Biochemist: The target is an HPt domain-containing protein from Bdellovibrionales, and the binder is a nanobody. The sequences are:
Target: MQTSYNIPPELKDTIPGYLSRRDQDIQALKTFAANEDFASMRSLGHKLKGNGSSFGFDQITEFGEQIMKACDAKNMLEINRLISSFEDEVVNIKSVVL
Starting nanobody: QVQLVESGGGLAQAGGSLRLSCAASGRTSSIASSAWFRQPPGKEREFVAAGDWSTGKTYYADSVKGRFTISRDNAKNTVYLQMNSLKPEDTAVYYCAADATSPTADRGEYLYWGQGTQVTVSS

Backbone model:
């Protein structure tokens, strides 16, 4: 489990808002998964891939990439596993940085 | 899945007005926020305005505050950008964006994008 993060100093004040949007993303993913809306989940994965590392959260970028791959395969078991793991990672980030 | 289509662009004179529309179709109930971005000639896409549809709050780039207004007609699944007091520097391709989360000025935070509509403001 990661115990520190290399957050760019200029972004430090933005981290609570960033993580709040990731909570909303998790709820959106659960809804999309219940509807088997692979296209929306893939778009959300792409969003995470594009923003995670910029804020110092390489694992969020990796979750984005894995969600995209699981959506391309239409693998619901992997998608649900990834959503759960992503939720756990956001909890861990909050415990370390907030 | 959501599709966004912009319309209402065109040619305007400096000091004039235009109203852009962004029609949404598909699973529009997943949209919690919308935004307008623009890409001036030879520049990167920049934030213009955003709306949070759960709270009704709106946000604007400093360069458009007091001149532009974002709004939504929920019954028509359409978001508008009312552009008043237009300036030549408002010339750009305008893009509609939407997301399942609260809005930001960061174009990387939006799930859905339209194809864009050209606005040209002559002096």
């Amino acid at each position: 489990m990661q115990t520190s993060y290399n957050i760019p100093p200029e972004l430090k004040d933005t981290i609570p808002g960033y993580l709040s949007r990731r909570d909303q993303d998790i709820q959106a993913l659960k809804t999309f998964a219940a509807n088997e809306d692979f296209a929306s989940m893939r778009s959300l994965g792409h969003k995470l891939k594009g923003n995670g590392s910029s804020f110092g959260f390489d694992q969020i970028t990796e979750f984005g990439e894995q969600i995209m791959k699981a959506c391309d395969a239409k693998n619901m078991l992997e998608i649900n596993r990834l959503i759960s793991s992503f939720e756990d990672e956001v909890v861990n980030i909050k415990s370390v940085v907030l | 899945q959501v599709q966004l289509v912009e319309s209402g662009g065109g040619l305007a004179q400096a000091g004039g007005s235009l109203r852009l529309s962004c029609a949404a179709s598909g699973r529009t109930s997943s949209i919690a926020s919308s935004a307008w971005f623009r890409q001036p000639p030879g520049k990167e896409r920049e934030f213009v305005a955003a709306g949070d549809w759960s709270t009704g709050k709106t946000y604007y780039a400093d360069s458009v505050k007091g001149r532009f207004t974002i709004s939504r007609d929920n019954a028509k699944n359409t978001v508008y950008l009312q552009m008043n007091s237009l300036k030549p520097e408002d010339t750009a391709v305008y893009y509609c964006a939407a997301d399942a989360t609260s809005p930001t000025a960061d174009r990387g935070e939006y799930l859905y994008w339209g194809q864009g509509t050209q606005v040209t403001v002559s002096s």
Residues are numbered sequentially along each chain, not by an antibody scheme. How does the starting design sit?

Structural biologist: Mostly on its CDR3, against the target's helices. Everything here is computed, structures and outcomes alike; nobody has made these proteins or measured their binding.

In the model, binder Glu109 forms salt bridges with target Arg21 and Arg22 and hydrogen-bonds to Asn51. Binder Asp99 pairs with target Lys47, though it also lies near the like-charged Asp25. Binder Leu111 covers a patch formed by target Phe32, Ser43, Leu44 and Lys47, while Tyr112 hydrogen-bonds to Ser40. At the edge, CDR1 places Arg27 against target Asp37 and Ser30 against Phe32. This design is the first reference.

Biochemist: The first step is p.Ser30Glu/p.Ser102Glu/p.Tyr110Lys. Ser30 rests on target Phe32, Ser102 hydrogen-bonds to Gln24 through both backbone and side chain, and Tyr110 only grazes Lys47. What happens?

Structural biologist: Predicted binding is greatly reduced, so the reference stands. The model no longer places the binder with confidence, which leaves no new contacts to read. Glutamate is larger than serine and charged, and may suit neither serine site, but the three mutations can't be separated.

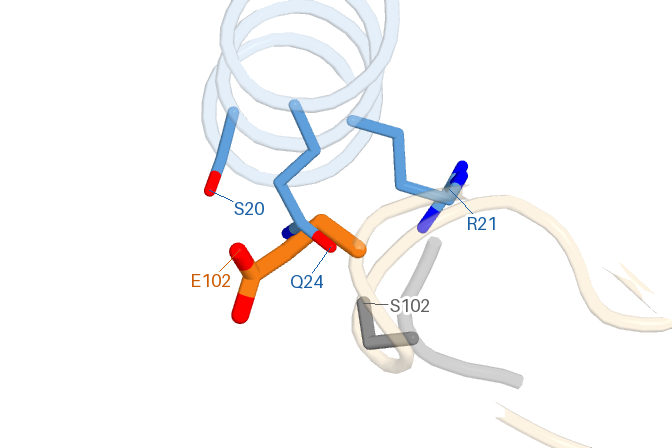
Close-up of p.Ser102Glu laid onto the earlier design's pose, with the old side chain in gray, the new one in orange and target residues Ser20, Arg21 and Gln24 in blue. In every panel, a dashed line is a polar contact in that particular model; a bond that most other predictions lack is treated as absent in the text.

Biochemist: Next is p.Thr101Ser/p.Arg107Glu/p.Gly108Asn, all in CDR3. Thr101 lies against target Gln24, Arg107 has no lasting contact, and Gly108 lightly meets Lys47 and Asn51.

Structural biologist: This one ranks higher, and it becomes the reference. Ser101 stays against Gln24 and adds a hydrogen bond to target Asp25. Asn108 now also brushes Gly50, while Glu107 still touches nothing steadily. The new polar contact at 101 may help, but the gain belongs to the set, since no mutation was tried alone.

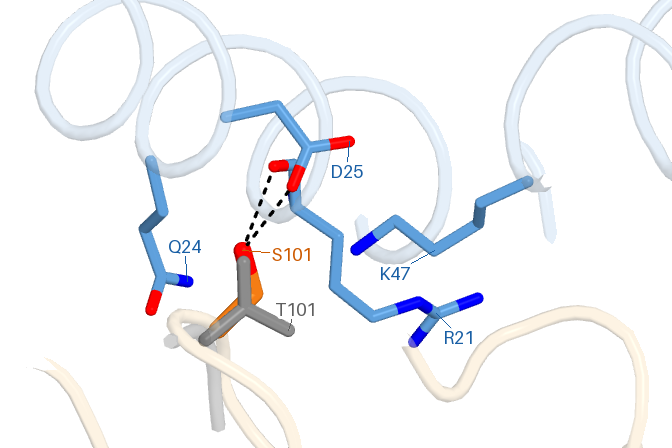
Close-up of p.Thr101Ser with target residues Arg21, Gln24, Asp25 and Lys47.

Biochemist: Now a single mutation, p.Leu111Ile. Leu111 covers target Phe32, Ser43, Leu44 and Lys47. Does moving one methyl group matter?

Structural biologist: By a wide margin, according to the predictions: binding is greatly improved, and Ile111 joins the reference. Yet it meets the same four target residues. Isoleucine keeps the size and greasiness this patch seems to accept, but the contacts don't explain so large a gain.

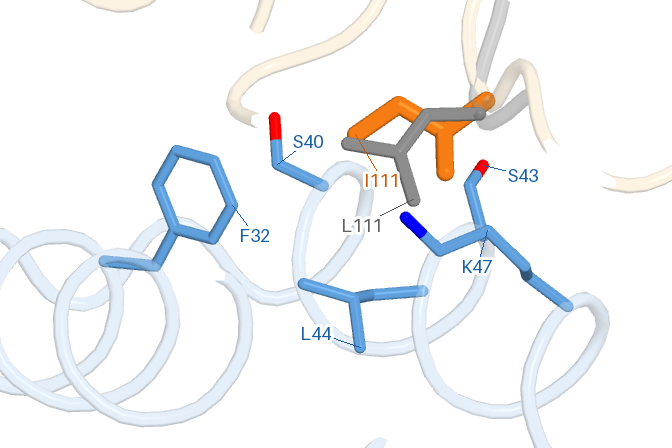
Close-up of p.Leu111Ile with target residues Phe32, Ser40, Ser43, Leu44 and Lys47.

Biochemist: The following step is p.Ser102Ala/p.Asn108Arg/p.Glu109Phe. In the current reference, the backbone of Ser102 hydrogen-bonds to target Arg21 and Gln24, and its side chain also bonds to Gln24. Asn108 skims Lys47. Glu109 holds Arg21 and Arg22 by charge and hydrogen-bonds to Asn51.

Structural biologist: It ranks far lower, and the reference is kept. The model finds no placement it trusts. Phenylalanine has no charge to offer the two target arginines, a likely part of the problem, though the other two mutations may contribute.

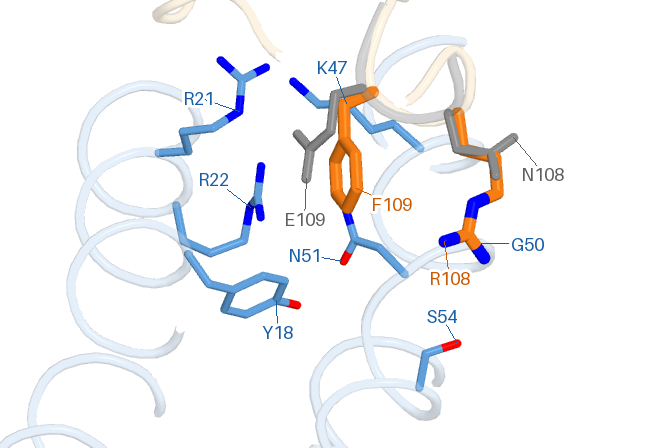
Close-up of p.Glu109Phe and p.Asn108Arg laid onto the earlier design's pose, with target residues Tyr18, Arg21, Arg22, Lys47, Gly50, Asn51 and Ser54.

Biochemist: Then p.Ser101Tyr/p.Thr104Ser. Ser101 packs on target Gln24 and hydrogen-bonds to Asp25; Thr104 leans on Arg21.

Structural biologist: Predicted binding is much reduced, and neither mutation is carried forward. The binder's position becomes uncertain, so no replacement contacts can be named. Tyrosine is far bulkier than serine and may not fit at 101. Thr104Ser is a milder change, but its share is unknown.

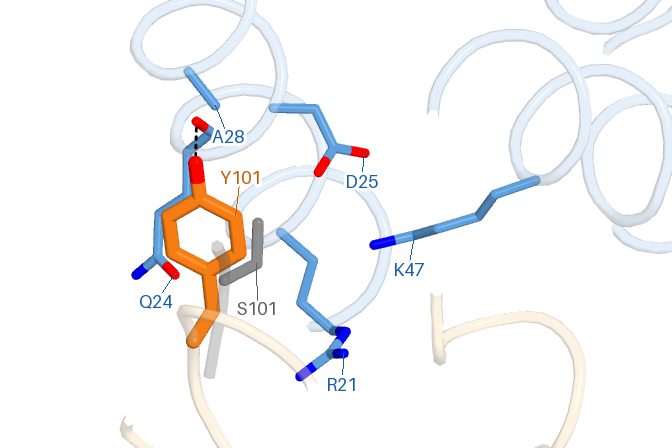
Close-up of p.Ser101Tyr with target residues Arg21, Gln24, Asp25, Ala28 and Lys47.

Biochemist: What about p.Tyr110Trp alone? Tyr110 makes only slight contact with target Lys47.

Structural biologist: It ranks lower, so Tyr110 stays. Trp110 grazes the same lysine just as lightly, and no other contact shifts. The contacts offer no explanation.

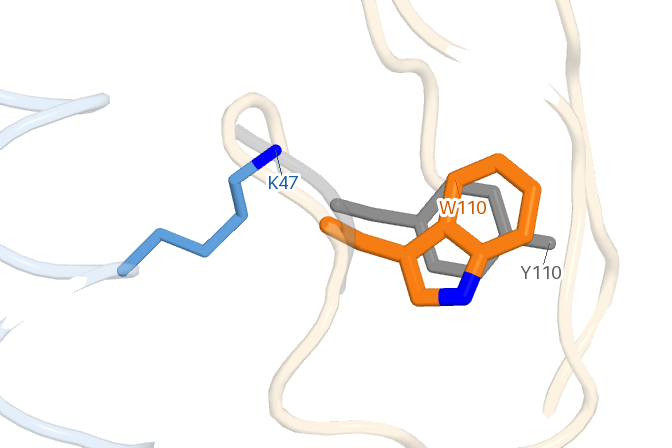
Close-up of p.Tyr110Trp with target residue Lys47.

Biochemist: Next comes p.Ser101Gln/p.Thr104Tyr/p.Ile111Ser. Ser101 touches Gln24 and Asp25, Thr104 sits on Arg21, and Ile111 covers Phe32, Ser43, Leu44 and Lys47, all on the target.

Structural biologist: The predictions put it far below the reference, which is unchanged. Once more the model cannot settle the complex. Serine at 111 is small and polar, so it would probably cover the greasy patch poorly, but all three sites changed together.

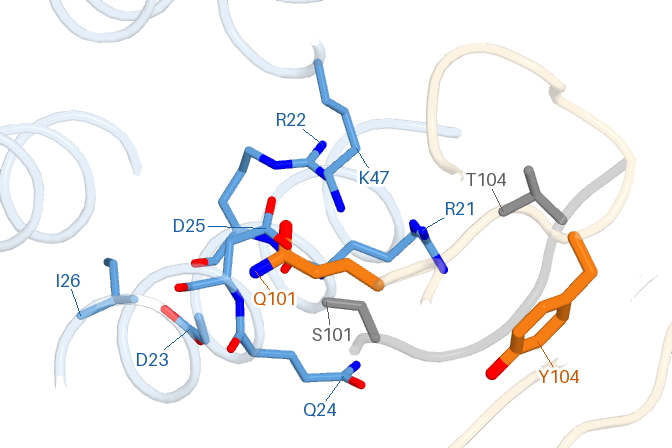
Close-up of p.Ser101Gln and p.Thr104Tyr laid onto the earlier design's pose, with target residues Arg21, Arg22, Asp23, Gln24, Asp25, Ile26 and Lys47.

Biochemist: Now p.Asp106Tyr. Asp106 is in CDR3 but has no steady partner on the target.

Structural biologist: Predicted binding is reduced, and Asp106 remains. Tyr106 does find a partner, target Phe55, and Asn108 gains a backbone hydrogen bond to Asn51 and packs on it. Elsewhere, Arg27 leaves Asn35, Ile111 leaves Phe32, and Tyr112 no longer packs on Ser40. Those losses may outweigh the new aromatic contact.

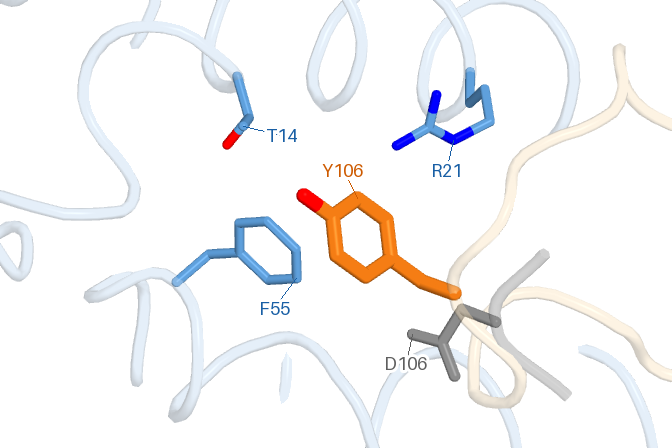
Close-up of p.Asp106Tyr with target residues Thr14, Arg21 and Phe55.

Biochemist: The next step is p.Ser101Tyr/p.Ser102Asn/p.Asn108Ser. Ser101 contacts Gln24 and Asp25, Ser102 bonds to Arg21 and Gln24, and Asn108 lightly meets Lys47.

Structural biologist: It falls far down the ranking, leaving the reference as it was. No dependable pose emerges. Both serines give way to larger side chains, which may crowd this polar stretch. Which mutation does the harm remains open.

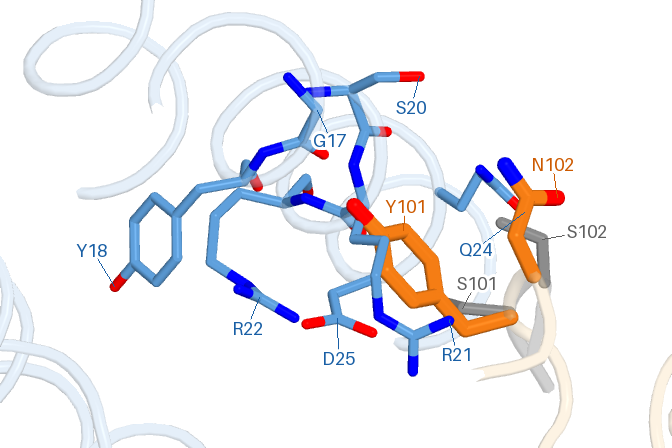
Close-up of p.Ser101Tyr and p.Ser102Asn laid onto the earlier design's pose, with target residues Gly17, Tyr18, Ser20, Arg21, Arg22, Gln24 and Asp25.

Biochemist: Next, p.Tyr112Glu by itself. Tyr112 packs on target Ser40 and hydrogen-bonds to it.

Structural biologist: The predicted loss is large, and Tyr112 is retained. This time the model does show the interface: Glu112 makes only faint contact with Ser40 and Ser43, and neighbouring Ile111 loses Phe32. Glutamate lacks the broad aromatic ring, which probably explains the weaker packing. As a lone mutation, it is clear evidence within the predictions that glutamate is unfavorable here.

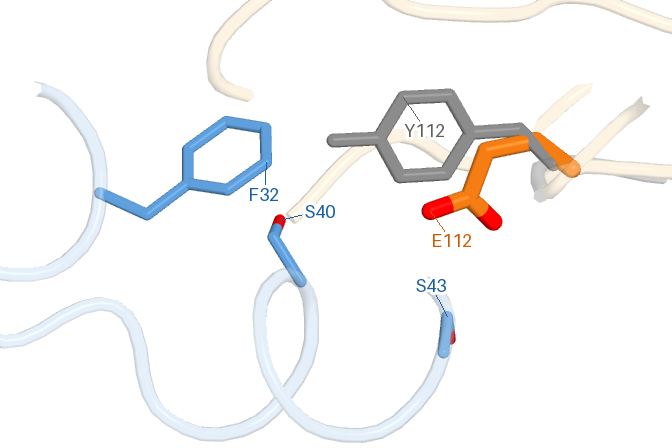
Close-up of p.Tyr112Glu with target residues Phe32, Ser40 and Ser43.

Biochemist: Then p.Arg27Tyr/p.Ser30Trp/p.Glu109Tyr, spanning CDR1 and CDR3. Arg27 packs on target Asn35, Ser30 on Phe32, and Glu109 pairs with Arg21 and Arg22 and bonds to Asn51.

Structural biologist: It ranks far lower and is not adopted. The model loses confidence in the pose. Tyrosine is uncharged at neutral pH, so the pairing with the target arginines would go, a plausible reason. The two CDR1 mutations could matter too.

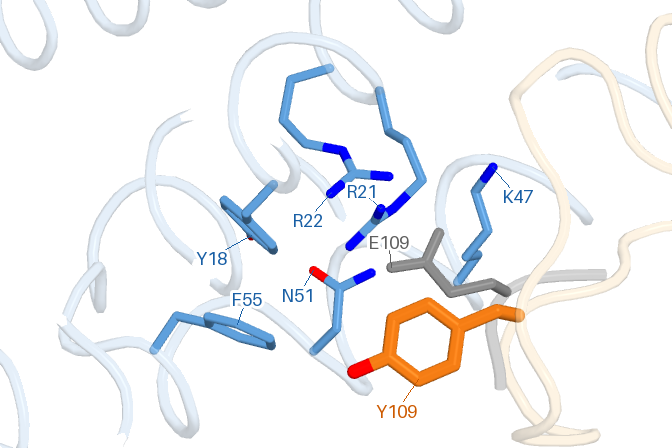
Close-up of p.Glu109Tyr with target residues Tyr18, Arg21, Arg22, Lys47, Asn51 and Phe55.

Biochemist: Now p.Pro103Tyr, another single mutation. Pro103 only skims target Arg21.

Structural biologist: Predicted binding is greatly reduced, and Pro103 stays. Tyr103 skims Arg21 just as its predecessor did. The one listed change is that binder Glu109 comes near target Asp25, where two negative charges would repel. That may contribute, but it hardly accounts for the full drop.

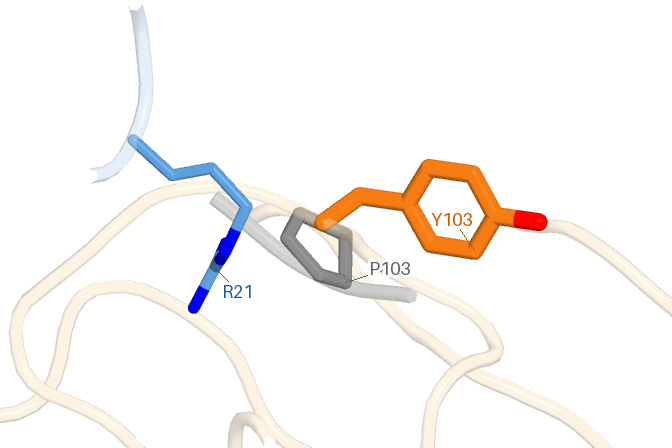
Close-up of p.Pro103Tyr with target residue Arg21.

Biochemist: The next step is p.Asp99Phe/p.Glu109Leu. Asp99 forms salt bridges with target Arg21 and Lys47, despite nearby Asp25. Glu109 pairs with Arg21 and Arg22.

Structural biologist: Much lower in the ranking; the reference holds. There is no trustworthy pose. Two acids facing a basic part of the target are replaced by greasy side chains, so lost charge pairing is the likely reason. How the damage divides between them is unknown.

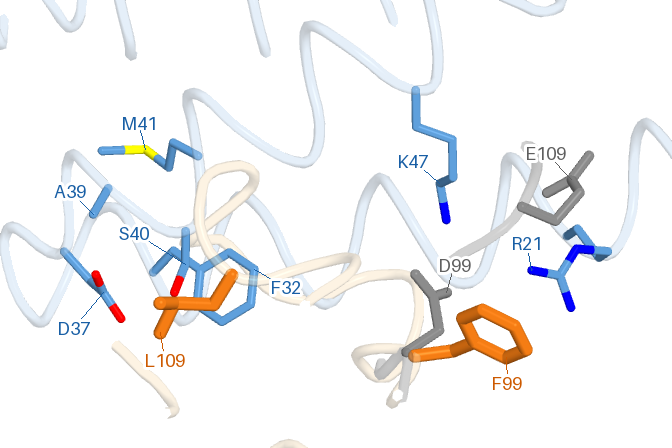
Close-up of p.Glu109Leu and p.Asp99Phe laid onto the earlier design's pose, with target residues Arg21, Phe32, Asp37, Ala39, Ser40, Met41 and Lys47.

Biochemist: And p.Arg27Phe/p.Ser102Trp/p.Tyr112Asn? Arg27 packs on Asn35, Ser102 bonds to Arg21 and Gln24, and Tyr112 packs on and bonds to Ser40.

Structural biologist: Binding is predicted to be far weaker, and nothing carries over. The interface cannot be modelled reliably. Tryptophan is much larger than Ser102 and may not be accommodated, while asparagine lacks the ring of Tyr112. The step doesn't say which matters more.

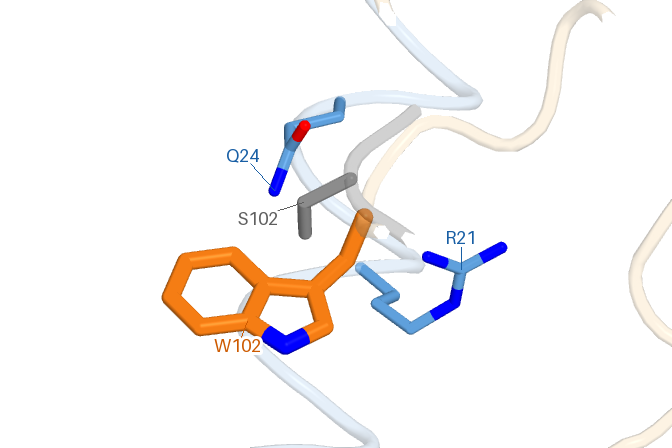
Close-up of p.Ser102Trp laid onto the earlier design's pose, with target residues Arg21 and Gln24.

Biochemist: Next is p.Ser102Asn/p.Tyr112Asp. The old residues are the same Ser102, bonded to Arg21 and Gln24, and Tyr112, resting on Ser40.

Structural biologist: This pair also ranks far lower, and the reference is untouched. The model gives no firm placement. Aspartate, like glutamate, has no ring to lay on Ser40, which may be part of the reason, but Ser102Asn is not isolated.

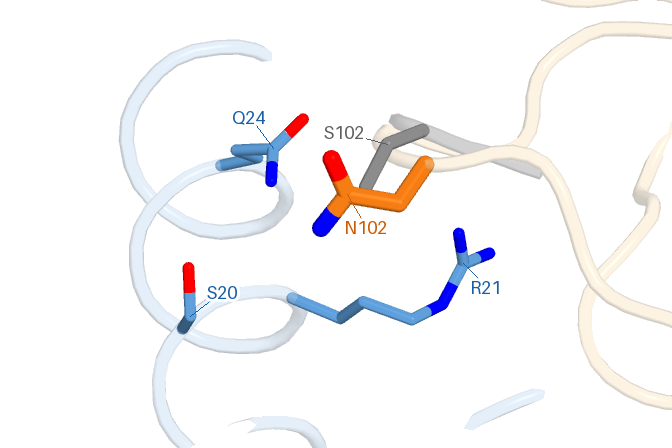
Close-up of p.Ser102Asn laid onto the earlier design's pose, with target residues Ser20, Arg21 and Gln24.

Biochemist: Now p.Asp106Tyr/p.Tyr110Trp, two mutations already seen singly. In the reference, Asp106 has no steady contact and Tyr110 grazes Lys47.

Structural biologist: Together they rank higher, and the pair enters the reference. Tyr106 now reaches target Leu11 and Thr14 as well as Phe55, while Trp110 still merely grazes Lys47. Asn108 gains a backbone hydrogen bond to Asn51, Arg27 packs on Asp37, and Gln1 exchanges its backbone bond to Asp37 for a bond to Ser43. Ile111 loses Phe32, and Tyr112 loses its hydrogen bond to Ser40. The wider aromatic and greasy contact at 106 may pay for those losses. Why Trp110 helps here is not evident from its own contacts.

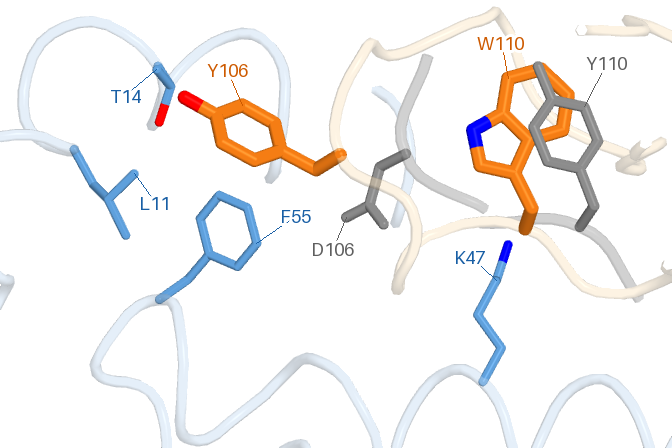
Close-up of p.Asp106Tyr and p.Tyr110Trp with target residues Leu11, Thr14, Lys47 and Phe55.

Biochemist: Then p.Tyr106Asp/p.Asn108Ala, with Trp110 kept. Tyr106 covers Leu11, Thr14 and Phe55. Asn108 hydrogen-bonds to Ser54 and the backbone of Gly50, and its own backbone bonds to Asn51.

Structural biologist: Predicted binding is sharply reduced, so Tyr106 and Asn108 remain. Asp106 only brushes Phe55, and Ala108 only brushes Lys47 and Asn51. Asp99 regains its salt bridge with Arg21, and the backbones of Gln1 and Ser102 gain bonds to Asp37 and Arg21. Against that, Gln1 loses Ser43, Asp99 no longer packs on Lys47, and Ser101 loses the backbone of Arg21. Alanine cannot make asparagine's side-chain hydrogen bonds, and aspartate has no ring, so both changes plausibly hurt.

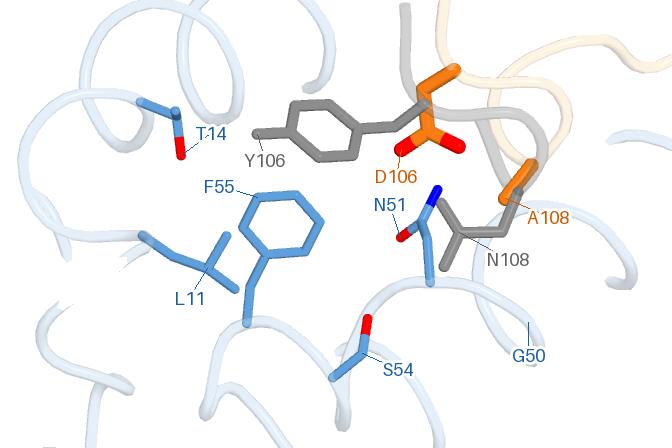
Close-up of p.Asn108Ala and p.Tyr106Asp with target residues Leu11, Thr14, Gly50, Asn51, Ser54 and Phe55.

Biochemist: Which design finishes on top?

Structural biologist: The reference with Ser101, Tyr106, Glu107, Asn108, Trp110 and Ile111. It ranks far above the starting design, and the model is confident of its interface.
Final nanobody: QVQLVESGGGLAQAGGSLRLSCAASGRTSSIASSAWFRQPPGKEREFVAAGDWSTGKTYYADSVKGRFTISRDNAKNTVYLQMNSLKPEDTAVYYCAADASSPTAYENEWIYWGQGTQVTVSS

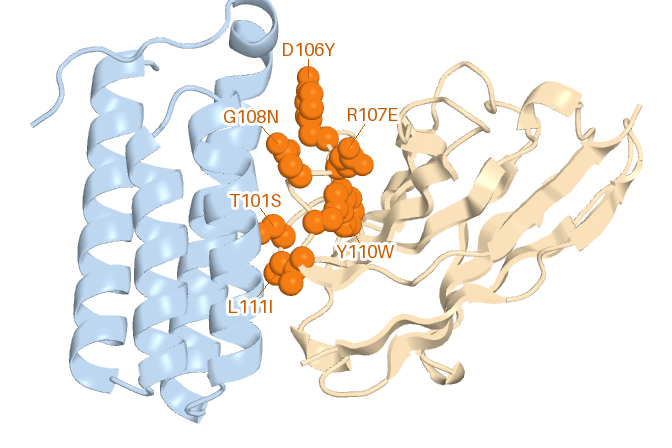
The whole final complex, with the target in pale blue, the binder in pale orange and the side chains that differ from the start as orange spheres.

Biochemist: So what does this target want from a binder?

Structural biologist: The predictions favor acids facing its basic residues: Glu109 toward Arg21 and Arg22, and Asp99 toward Lys47. Phenylalanine, tyrosine and leucine at 109 all accompany large losses, though always alongside other mutations.

Positions 101 and 102 seem to want small, polar serines near Gln24 and Asp25. Every larger replacement tried there ranks far lower, as does alanine at 102, but none was tested alone. The same doubt covers Thr104, Arg27 and Ser30, where keeping the present residue is the cautious choice.

Position 111 favors a greasy, branched side chain against Leu44, with isoleucine well ahead of leucine in a direct comparison. Position 112 favors tyrosine beside Ser40; glutamate alone is costly. Pro103 is also best kept, although its contacts don't show why.

At 106, an aromatic ring over Leu11, Thr14 and Phe55 is favored only in company with Trp110; each mutation alone ranks lower. Asn108 suits the polar stretch of Gly50, Asn51 and Ser54, while arginine, serine and alanine appear only in combinations that fail in the predictions. Glu107 came in with a favorable set, but its own value is unknown.

What to avoid, then, is stripping the acids, crowding the serines, or putting a polar residue at 111. And mutations should be judged in context, because a pair can do what neither member does alone.